Designing a nanobody against a Brassicaceae NYN domain-containing protein

Target, the NYN domain-containing protein: MSAFPGDYAAAETGIFWDIEDCKIDVDLNASQVLQNIKLTISRAGHHGTVSIRAYGDMTGHEFPSEGIKLNHFPAGERYARHSKMLEDIIAWSAEHPQPSNLMLIMKDTSPDFIEVVQLLKSKKNYMFHIVQPGSGFGRA

Starting nanobody binder, numbered sequentially along its chain: EVQLQASGGGLVQAGGSLRLSCAASRSIADVLLAGWYRQAPGKQRELVASIISSGTKRYPDSVKGRFAISRDNAENTVYLQMNSLKPEDTAVYYCNTLGDTAGNFWGQGTQVTVSS

The two are predicted to dock like this:
């Protein structure tokens, strides 16, 4: 398993999910969406450890107690939520050597996200995946 | 490993200005994100300014146009210029630096009190 795309198959994947940008459909629950996110990662060829962080208004959602870190923000607080996401991405990178995979589940990235992503790609050799609304997100 | 010393707080009348300084004990050249947070009694800590290594800056609407963050790598210092201060800006202000190798460090708070 040396020196080609397979190196990322066993690598850890950090998932950063804006639940306001990419909502849980009304006919699904949080556990179903989490399972489908993990399927998406597996279909992309990544089978290593997965850590998931969610950001947004947690009111009315029933998330499992393990396997996800929840960051509650009122739905209208996009600045605060995205600021925390960026902080967590950088902090995560300090603890995860290359190779690693990052998945961003969010609408349009701001320029500062793009700049940090580019820096992490060049410095840490991370692989990035961006999942946007309307892509079949969260469905089997 | 990195120590951050925040200073420059104090008492000021509404409409006044203050400049906060956050001096690092070691080089901040590897810092990807530096920020200023504030926390008023009974409220959650709020990020009020951030700057990434490229120089791109972010502010919440509550302070945009009034606050300006900057960093000086040669001085190992991050600054927050606060203008047109309002009583609702009263809080303890904390600086933070975050890097992909340097780690996550917090300064001691500095009190800012804005009187009417």
């Amino acid at each position: 398993m040396s020196a080609f795309p397979g190196d990322y198959a066993a690598a850890e994947t950090g998932i950063f999910w804006d639940i306001e940008d990419c909502k849980i459909d009304v006919d699904l629950n949080a556990s179903q969406v989490l399972q489908n996110i993990k399927l998406t990662i597996s279909r992309a060829g990544h089978h290593g450890t997965v850590s998931i962080r969610a950001y947004g208004d947690m009111t009315g959602h029933e998330f499992p107690s393990e396997g996800i870190k929840l960051n509650h923000f009122p739905a209208g607080e996009r600045y605060a939520r995205h600021s925390k996401m960026l902080e967590d991405i950088i902090a995560w990178s300090a603890e995860h050597p290359q190779p690693s995979n990052l998945m961003l589940i969010m609408k349009d990235t701001s320029p500062d996200f793009i700049e940090v992503v580019q820096l992490l790609k060049s410095k840490k050799n991370y692989m990035f995946h961006i999942v946007q609304p309307g892509s079949g997100f969260g469905r089997a | 490993e990195v120590q951050l010393q925040a200073s420059g707080g104090g008492l000021v009348q509404a409409g006044g200005s203050l400049r906060l300084s956050c001096a690092a004990s070691r080089s901040i050249a590897d810092v990807l994100l530096a920020g200023w947070y504030r926390q008023a009694p009974g409220k959650q800590r709020e990020l009020v300014a951030s700057i990434i290594s490229s120089g791109t800056k972010r502010y919440p609407d509550s302070v945009k146009g009034r606050f300006a963050i900057s960093r000086d790598n040669a001085e190992n210092t991050v600054y927050l210029q606060m203008n047109s201060l309002k009583p609702e800006d009263t809080a303890v202000y904390y600086c933070n630096t975050l890097g992909d190798t340097a780690g996550n460090f917090w300064g001691q708070g500095t009190q800012v009190t804005v009187s009417s």

All structures and binding effects described here come from computed models of the complex and their interfaces, not from measurements.

1. The first variant carries T101→V in the binder's CDR3, where the threonine has no consistent contact with the target. The predicted effect on binding is null, so the starting design remains the parent sequence. Valine makes no lasting contact either, and exchanging a hydroxyl for a methyl probably matters little here.

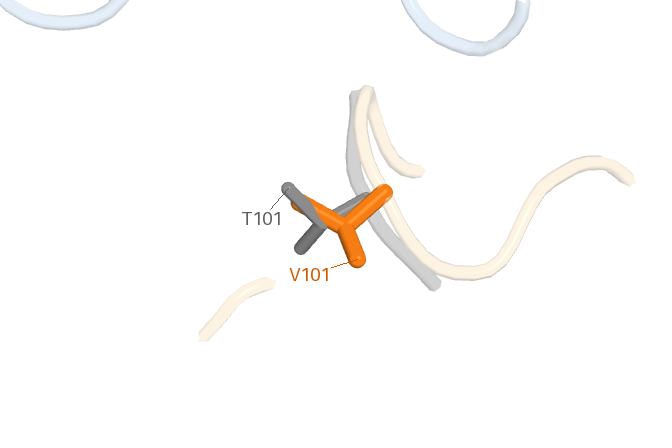
T101→V is shown with no target residue near enough to draw; close-ups color the old side chain gray, the new one orange and target residues blue. In every panel, a dashed line is a polar contact in that particular model; the description keeps to bonds found in a majority of the models.

2. L33→V/S53→K alters a CDR1 leucine that rests against target I90 and a CDR2 serine that grazes target L119. The predicted interaction suffers greatly, and both changes are dropped. No reliable binding arrangement emerges. Valine may be too short to reach target I90, or lysine may fit poorly beside a hydrophobic residue, but the two effects cannot be separated.

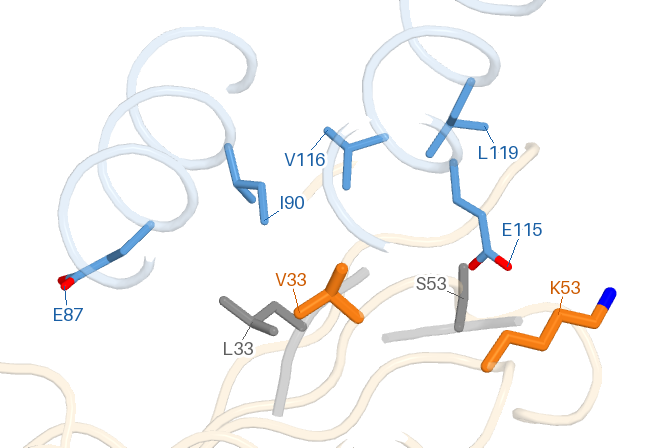
L33→V/S53→K is shown with target E87, I90, E115, V116 and L119.

3. N104→T replaces a CDR3 asparagine that has no regular partner on the target. The complex is predicted to form more readily, and this variant becomes the parent sequence. Threonine brushes target A91, while binder L33 gains packing against target L86. So light a touch hardly explains the gain, though the branched side chain may help the loop settle against the helix.

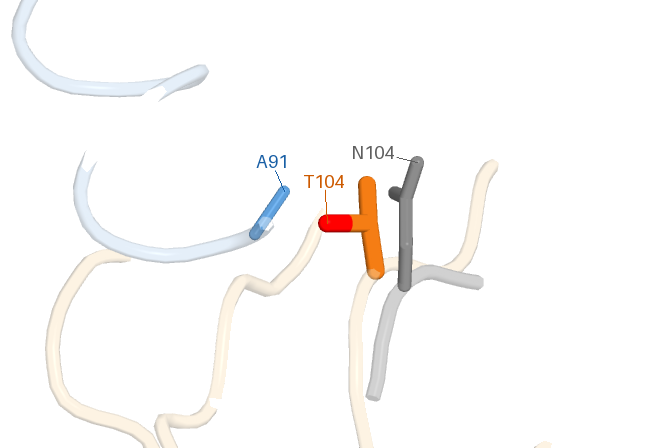
N104→T is shown with target A91.

4. L98→A shortens a CDR3 side chain that lies against target E87 and I90. The change is likely neutral for binding in the model, and the parent sequence stands. Alanine keeps the contact with target I90 and loses the one with E87, suggesting that the leucine's full bulk is unnecessary.

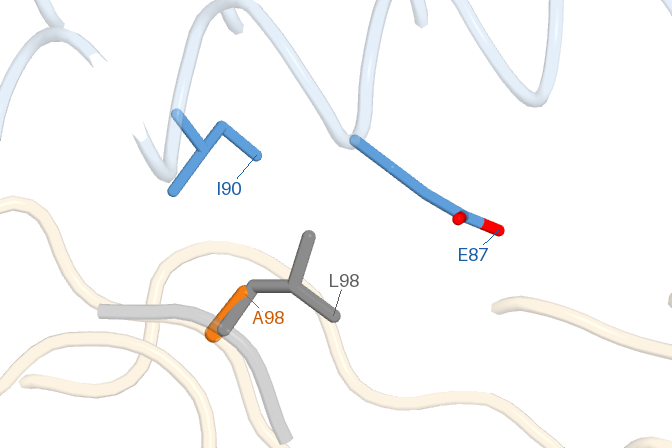
L98→A is shown with target E87 and I90.

5. S54→N/G99→I/D100→E alters CDR2 and CDR3. Binder S54 hydrogen-bonds to target E115, and binder G99 skims target I90 and A94. Binder D100 packs against target L120 and K123, forms a salt bridge with K123, and makes backbone hydrogen bonds with A94 and K124. The changes are predicted to strongly disfavor complex formation and are discarded. The model finds no convincing placement for the binder. All three side chains grow, so crowding is plausible, though its source is unknown.

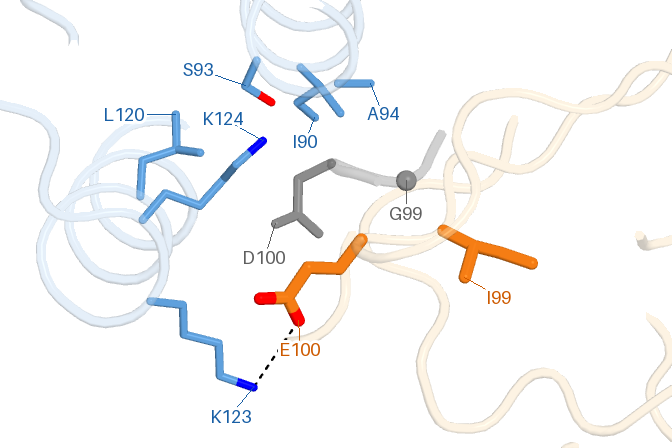
G99→I and D100→E are shown with target I90, S93, A94, L120, K123 and K124.

6. D100→P/T101→I removes the same aspartate, with its salt bridge to target K123, and a threonine that now lightly touches target A94 and K124. The variant is predicted to bind about as well as the parent sequence and is not adopted. Proline retains only the backbone hydrogen bond to target K124, isoleucine keeps the light contacts, and binder L32 gains packing on target L119. The salt bridge thus appears dispensable, at least in this combination.

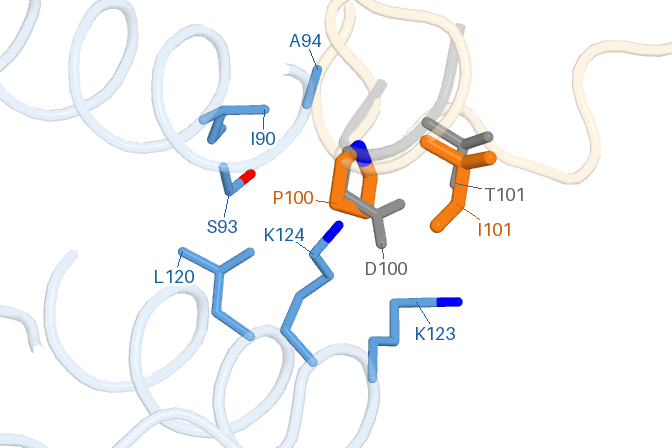
D100→P/T101→I is shown with target I90, S93, A94, L120, K123 and K124.

7. S50→D/S53→R puts charges in place of two CDR2 serines, the first without a stable target contact and the second just reaching target L119. The computed effect on binding is very unfavorable, and neither change is kept. No dependable complex is obtained. As in variant 2, position 53 receives a long, positive side chain, which may suit neither target L119 nor nearby K123. Both variants carry a second change, so this remains a suspicion.

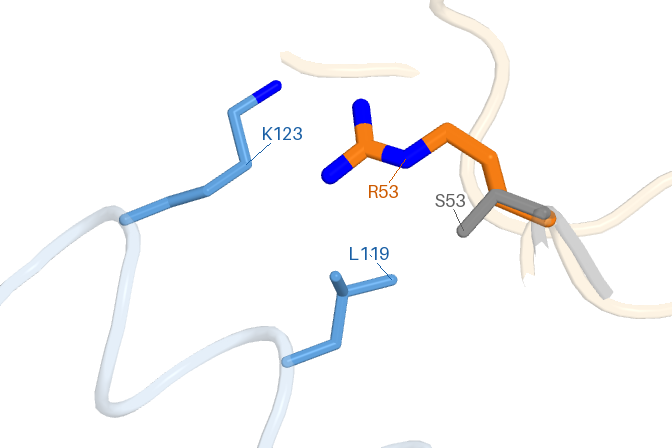
S53→R is shown with target L119 and K123.

8. T56→S/K57→A/G99→S alters two CDR2 residues and one in CDR3. Binder T56 packs against target D112 and hydrogen-bonds to E115, binder K57 has no persistent contact, and binder G99 grazes target I90 and A94. The modelled interaction benefits, and all three changes enter the parent sequence. S56 only brushes target D112, A57 stays out of contact, and S99 touches what glycine did. Elsewhere, binder R58 gains a hydrogen bond to target S110 and binder D100 a salt bridge to target K124, while packing on target E87 passes from binder Y37 to L33. The interface seems to resettle, but this variant cannot show which change is responsible.

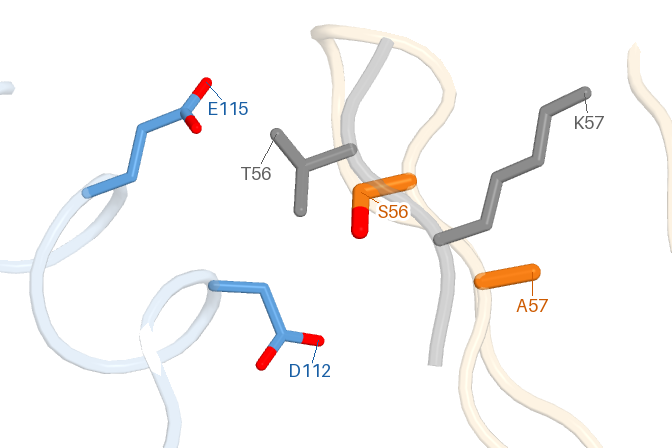
T56→S and K57→A are shown with target D112 and E115.

9. S56→T/S99→G/A102→P reverses two of those changes and places proline in CDR3. Binder S56 lightly touches target D112, binder S99 skims target I90 and A94, and binder A102 has no regular contact. The complex is expected to form far less readily, so the parent sequence is retained. T56 recovers its hydrogen bond to target E115, and P102 packs against target A94. However, binder L32, L33 and I52 lose their packing on target L120, E87 and V116, respectively. These losses, two of them hydrophobic, may outweigh the new contacts.

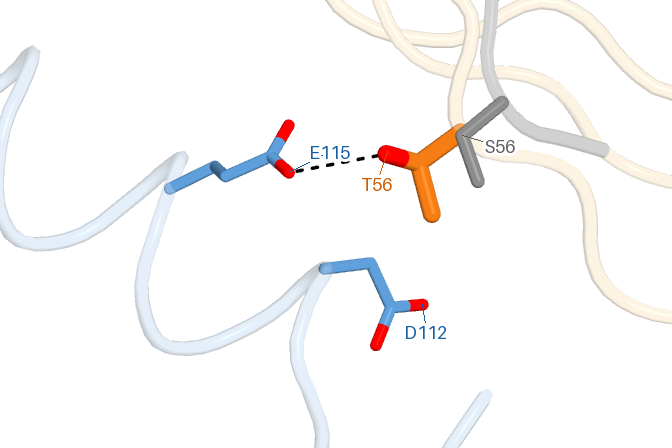
S56→T is shown with target D112 and E115.

10. T101→V returns in the current parent sequence, where the threonine just reaches target A94. It is again predicted to be neutral and is not carried forward. Valine has no consistent contact, which supports the view that this position contributes little.

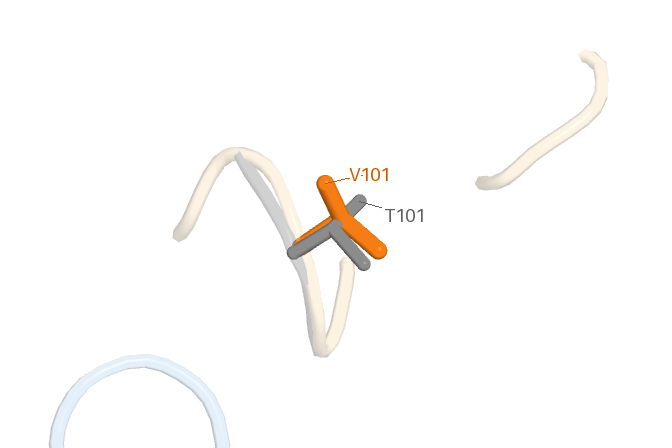
T101→V is shown with no target residue within drawing range.

11. S99→G alone removes the side chain of a residue that brushes target I90 and A94. In the prediction it disfavors complex formation, so serine stays. Glycine keeps the same light contacts, binder D100 gains packing on target K123, and binder R58 loses packing on target S110. The local contacts do not explain the decline, but glycine may leave CDR3 too flexible. The result suggests that S99 contributes to the gain in variant 8.

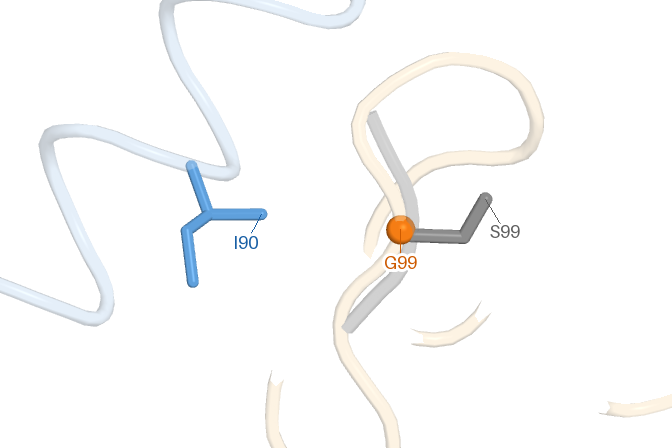
S99→G is shown with target I90.

12. S99→T adds a methyl group to the same serine beside target I90 and A94. The variant is predicted to bind about as well, and the parent sequence is unchanged. Threonine preserves both light contacts, and binder D100 again gains packing on target K123. Either small hydroxyl residue seems adequate, perhaps because both restrain the backbone more than glycine does.

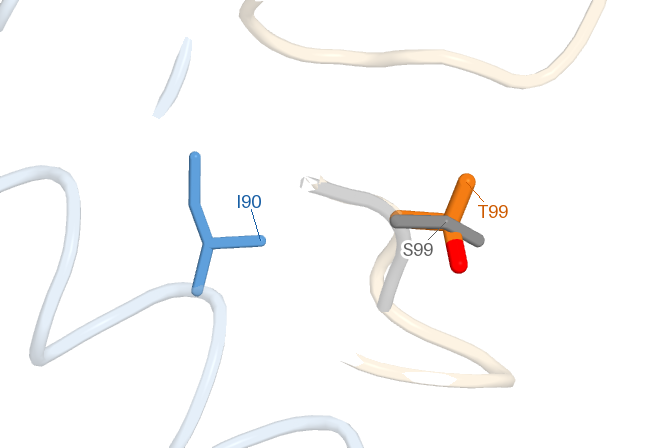
S99→T is shown with target I90.

13. L98→K/S99→G/D100→N rewrites three consecutive CDR3 residues. Binder L98 packs against target E87 and I90, and S99 grazes target I90 and A94. Binder D100 lies against target L120 and K124 and forms salt bridges with K123 and K124. The predicted effect is strongly unfavorable, and the changes are rejected. K98 packs only on target E87, G99 keeps its light contacts, and N100 retains just a backbone hydrogen bond to target K124. Binder Y37 regains packing on target E87, but binder L32, L33 and L47 lose target L120, L86 and Y79, respectively. Glycine probably accounts for part of the decline, and the lost packing and salt bridges may add to it.

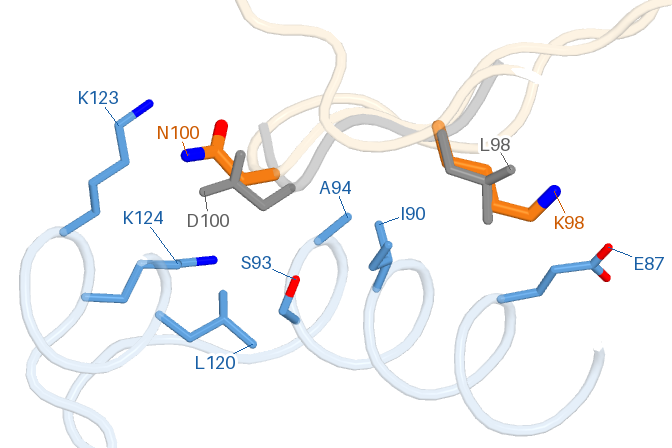
L98→K and D100→N are shown with target E87, I90, S93, A94, L120, K123 and K124.

14. L33→F/L98→S replaces two leucines that both pack against target E87 and I90, with binder L33 also reaching target L86. The computed interaction benefits, and the pair joins the parent sequence. F33 lies against target S83 and E87, while S98 keeps the contact with target I90. Binder D30 gains a salt bridge to target K123, and binder S50 a backbone hydrogen bond to target Y79. The smaller residue may make room for the aromatic ring along this helix, although neither change is tested alone.

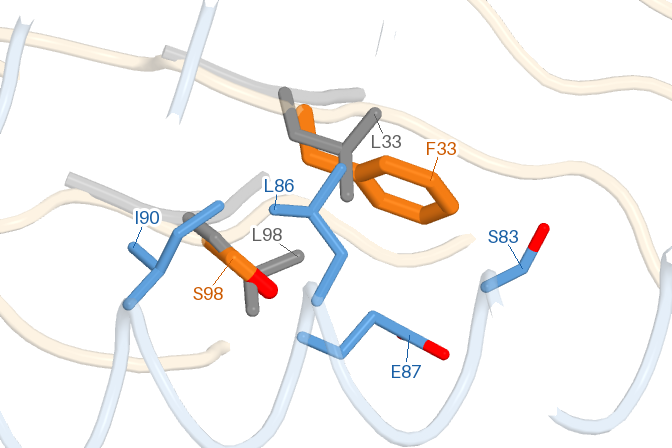
L33→F/L98→S is shown with target S83, L86, E87 and I90.

15. L32→V/I52→Y/D100→R alters all three CDRs. Binder L32 sits against target I90, V116 and L120, binder I52 packs on target D112 and V116, and binder D100 pairs with target K123 and K124. The complex is predicted to form much less readily, and none of the changes is kept. The binder has no credible docked position. Valine could underfill the hydrophobic patch, tyrosine could crowd it, and arginine could be repelled by the two lysines.

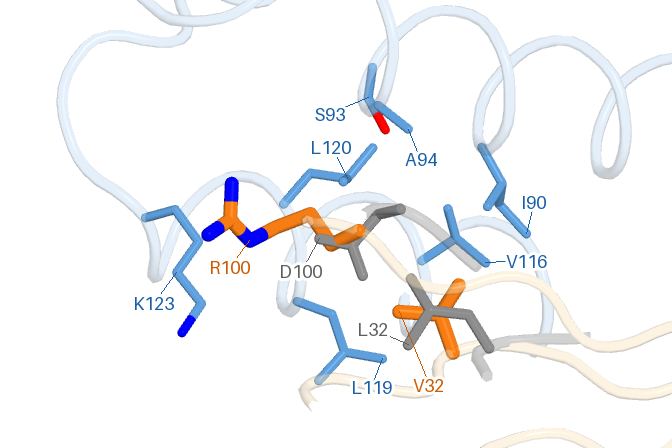
L32→V and D100→R are shown with target I90, S93, A94, V116, L119, L120 and K123.

16. S54→I replaces the CDR2 serine that hydrogen-bonds to target E115. The change is predicted to be highly detrimental to binding, so serine remains. Isoleucine cannot make that bond and only grazes the glutamate. Binder S53 takes up a hydrogen bond to target E115, and binder R58 forms a salt bridge with target D112. However, binder L32 loses target V116 and L120, and binder F33 loses target S83. A bulky nonpolar group beside the carboxylate appears to shift the binder and loosen packing elsewhere.

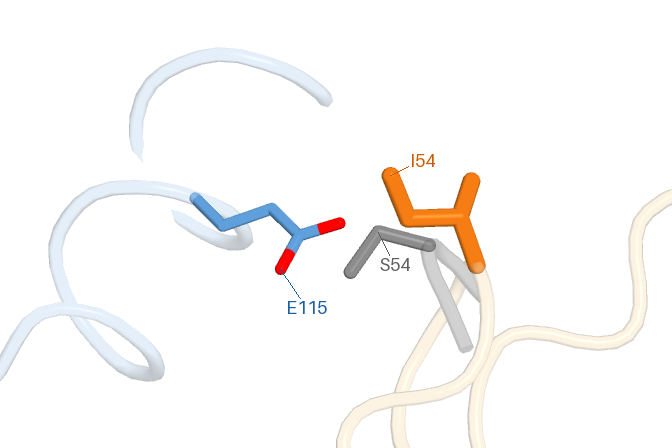
S54→I is shown with target E115.

The best design is variant 14, which carries L33→F/T56→S/K57→A/L98→S/G99→S/N104→T. It is predicted to bind far better than the starting design, with a confidently modelled interface.

Final sequence: EVQLQASGGGLVQAGGSLRLSCAASRSIADVLFAGWYRQAPGKQRELVASIISSGSARYPDSVKGRFAISRDNAENTVYLQMNSLKPEDTAVYYCNTSSDTAGTFWGQGTQVTVSS

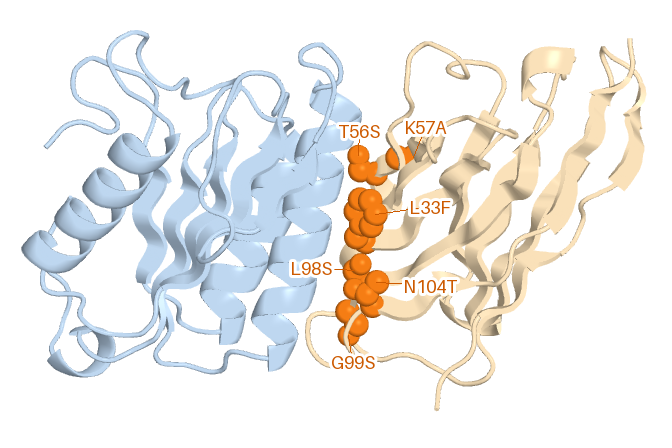
The whole final complex is shown with the target in pale blue, the binder in pale orange and side chains that differ from the start as orange spheres.

The predictions favor a binder that covers the target's helical hydrophobic patch and meets its rim with polar groups. Aliphatic side chains at binder 32 and 52 cover target I90, V116 and L120, and the loss of such packing repeatedly accompanies large predicted declines. Phenylalanine at binder 33, paired with a small residue at 98, suits the surface around target S83, E87 and I90. Binder L47, S50, R58 and P60 surround target Y79, with R58 also reaching target S110 and D112.

On the acidic side, the models favor serine at binder 54 for target E115. Binder S56 hydrogen-bonds to target D112, and binder Y37 and N96 to target E87. On the basic side, binder D30 and D100 complement target K123 and K124, although one variant gives up the aspartate at 100 without predicted cost. In CDR3, serine or threonine is favored at 99 and threonine at 104, while 101 is permissive.

The clearest things to avoid, according to the predictions, are isoleucine at binder 54 and glycine at 99. Long positive side chains at 53, 98 or 100 are also suspect, though they appear only alongside other changes.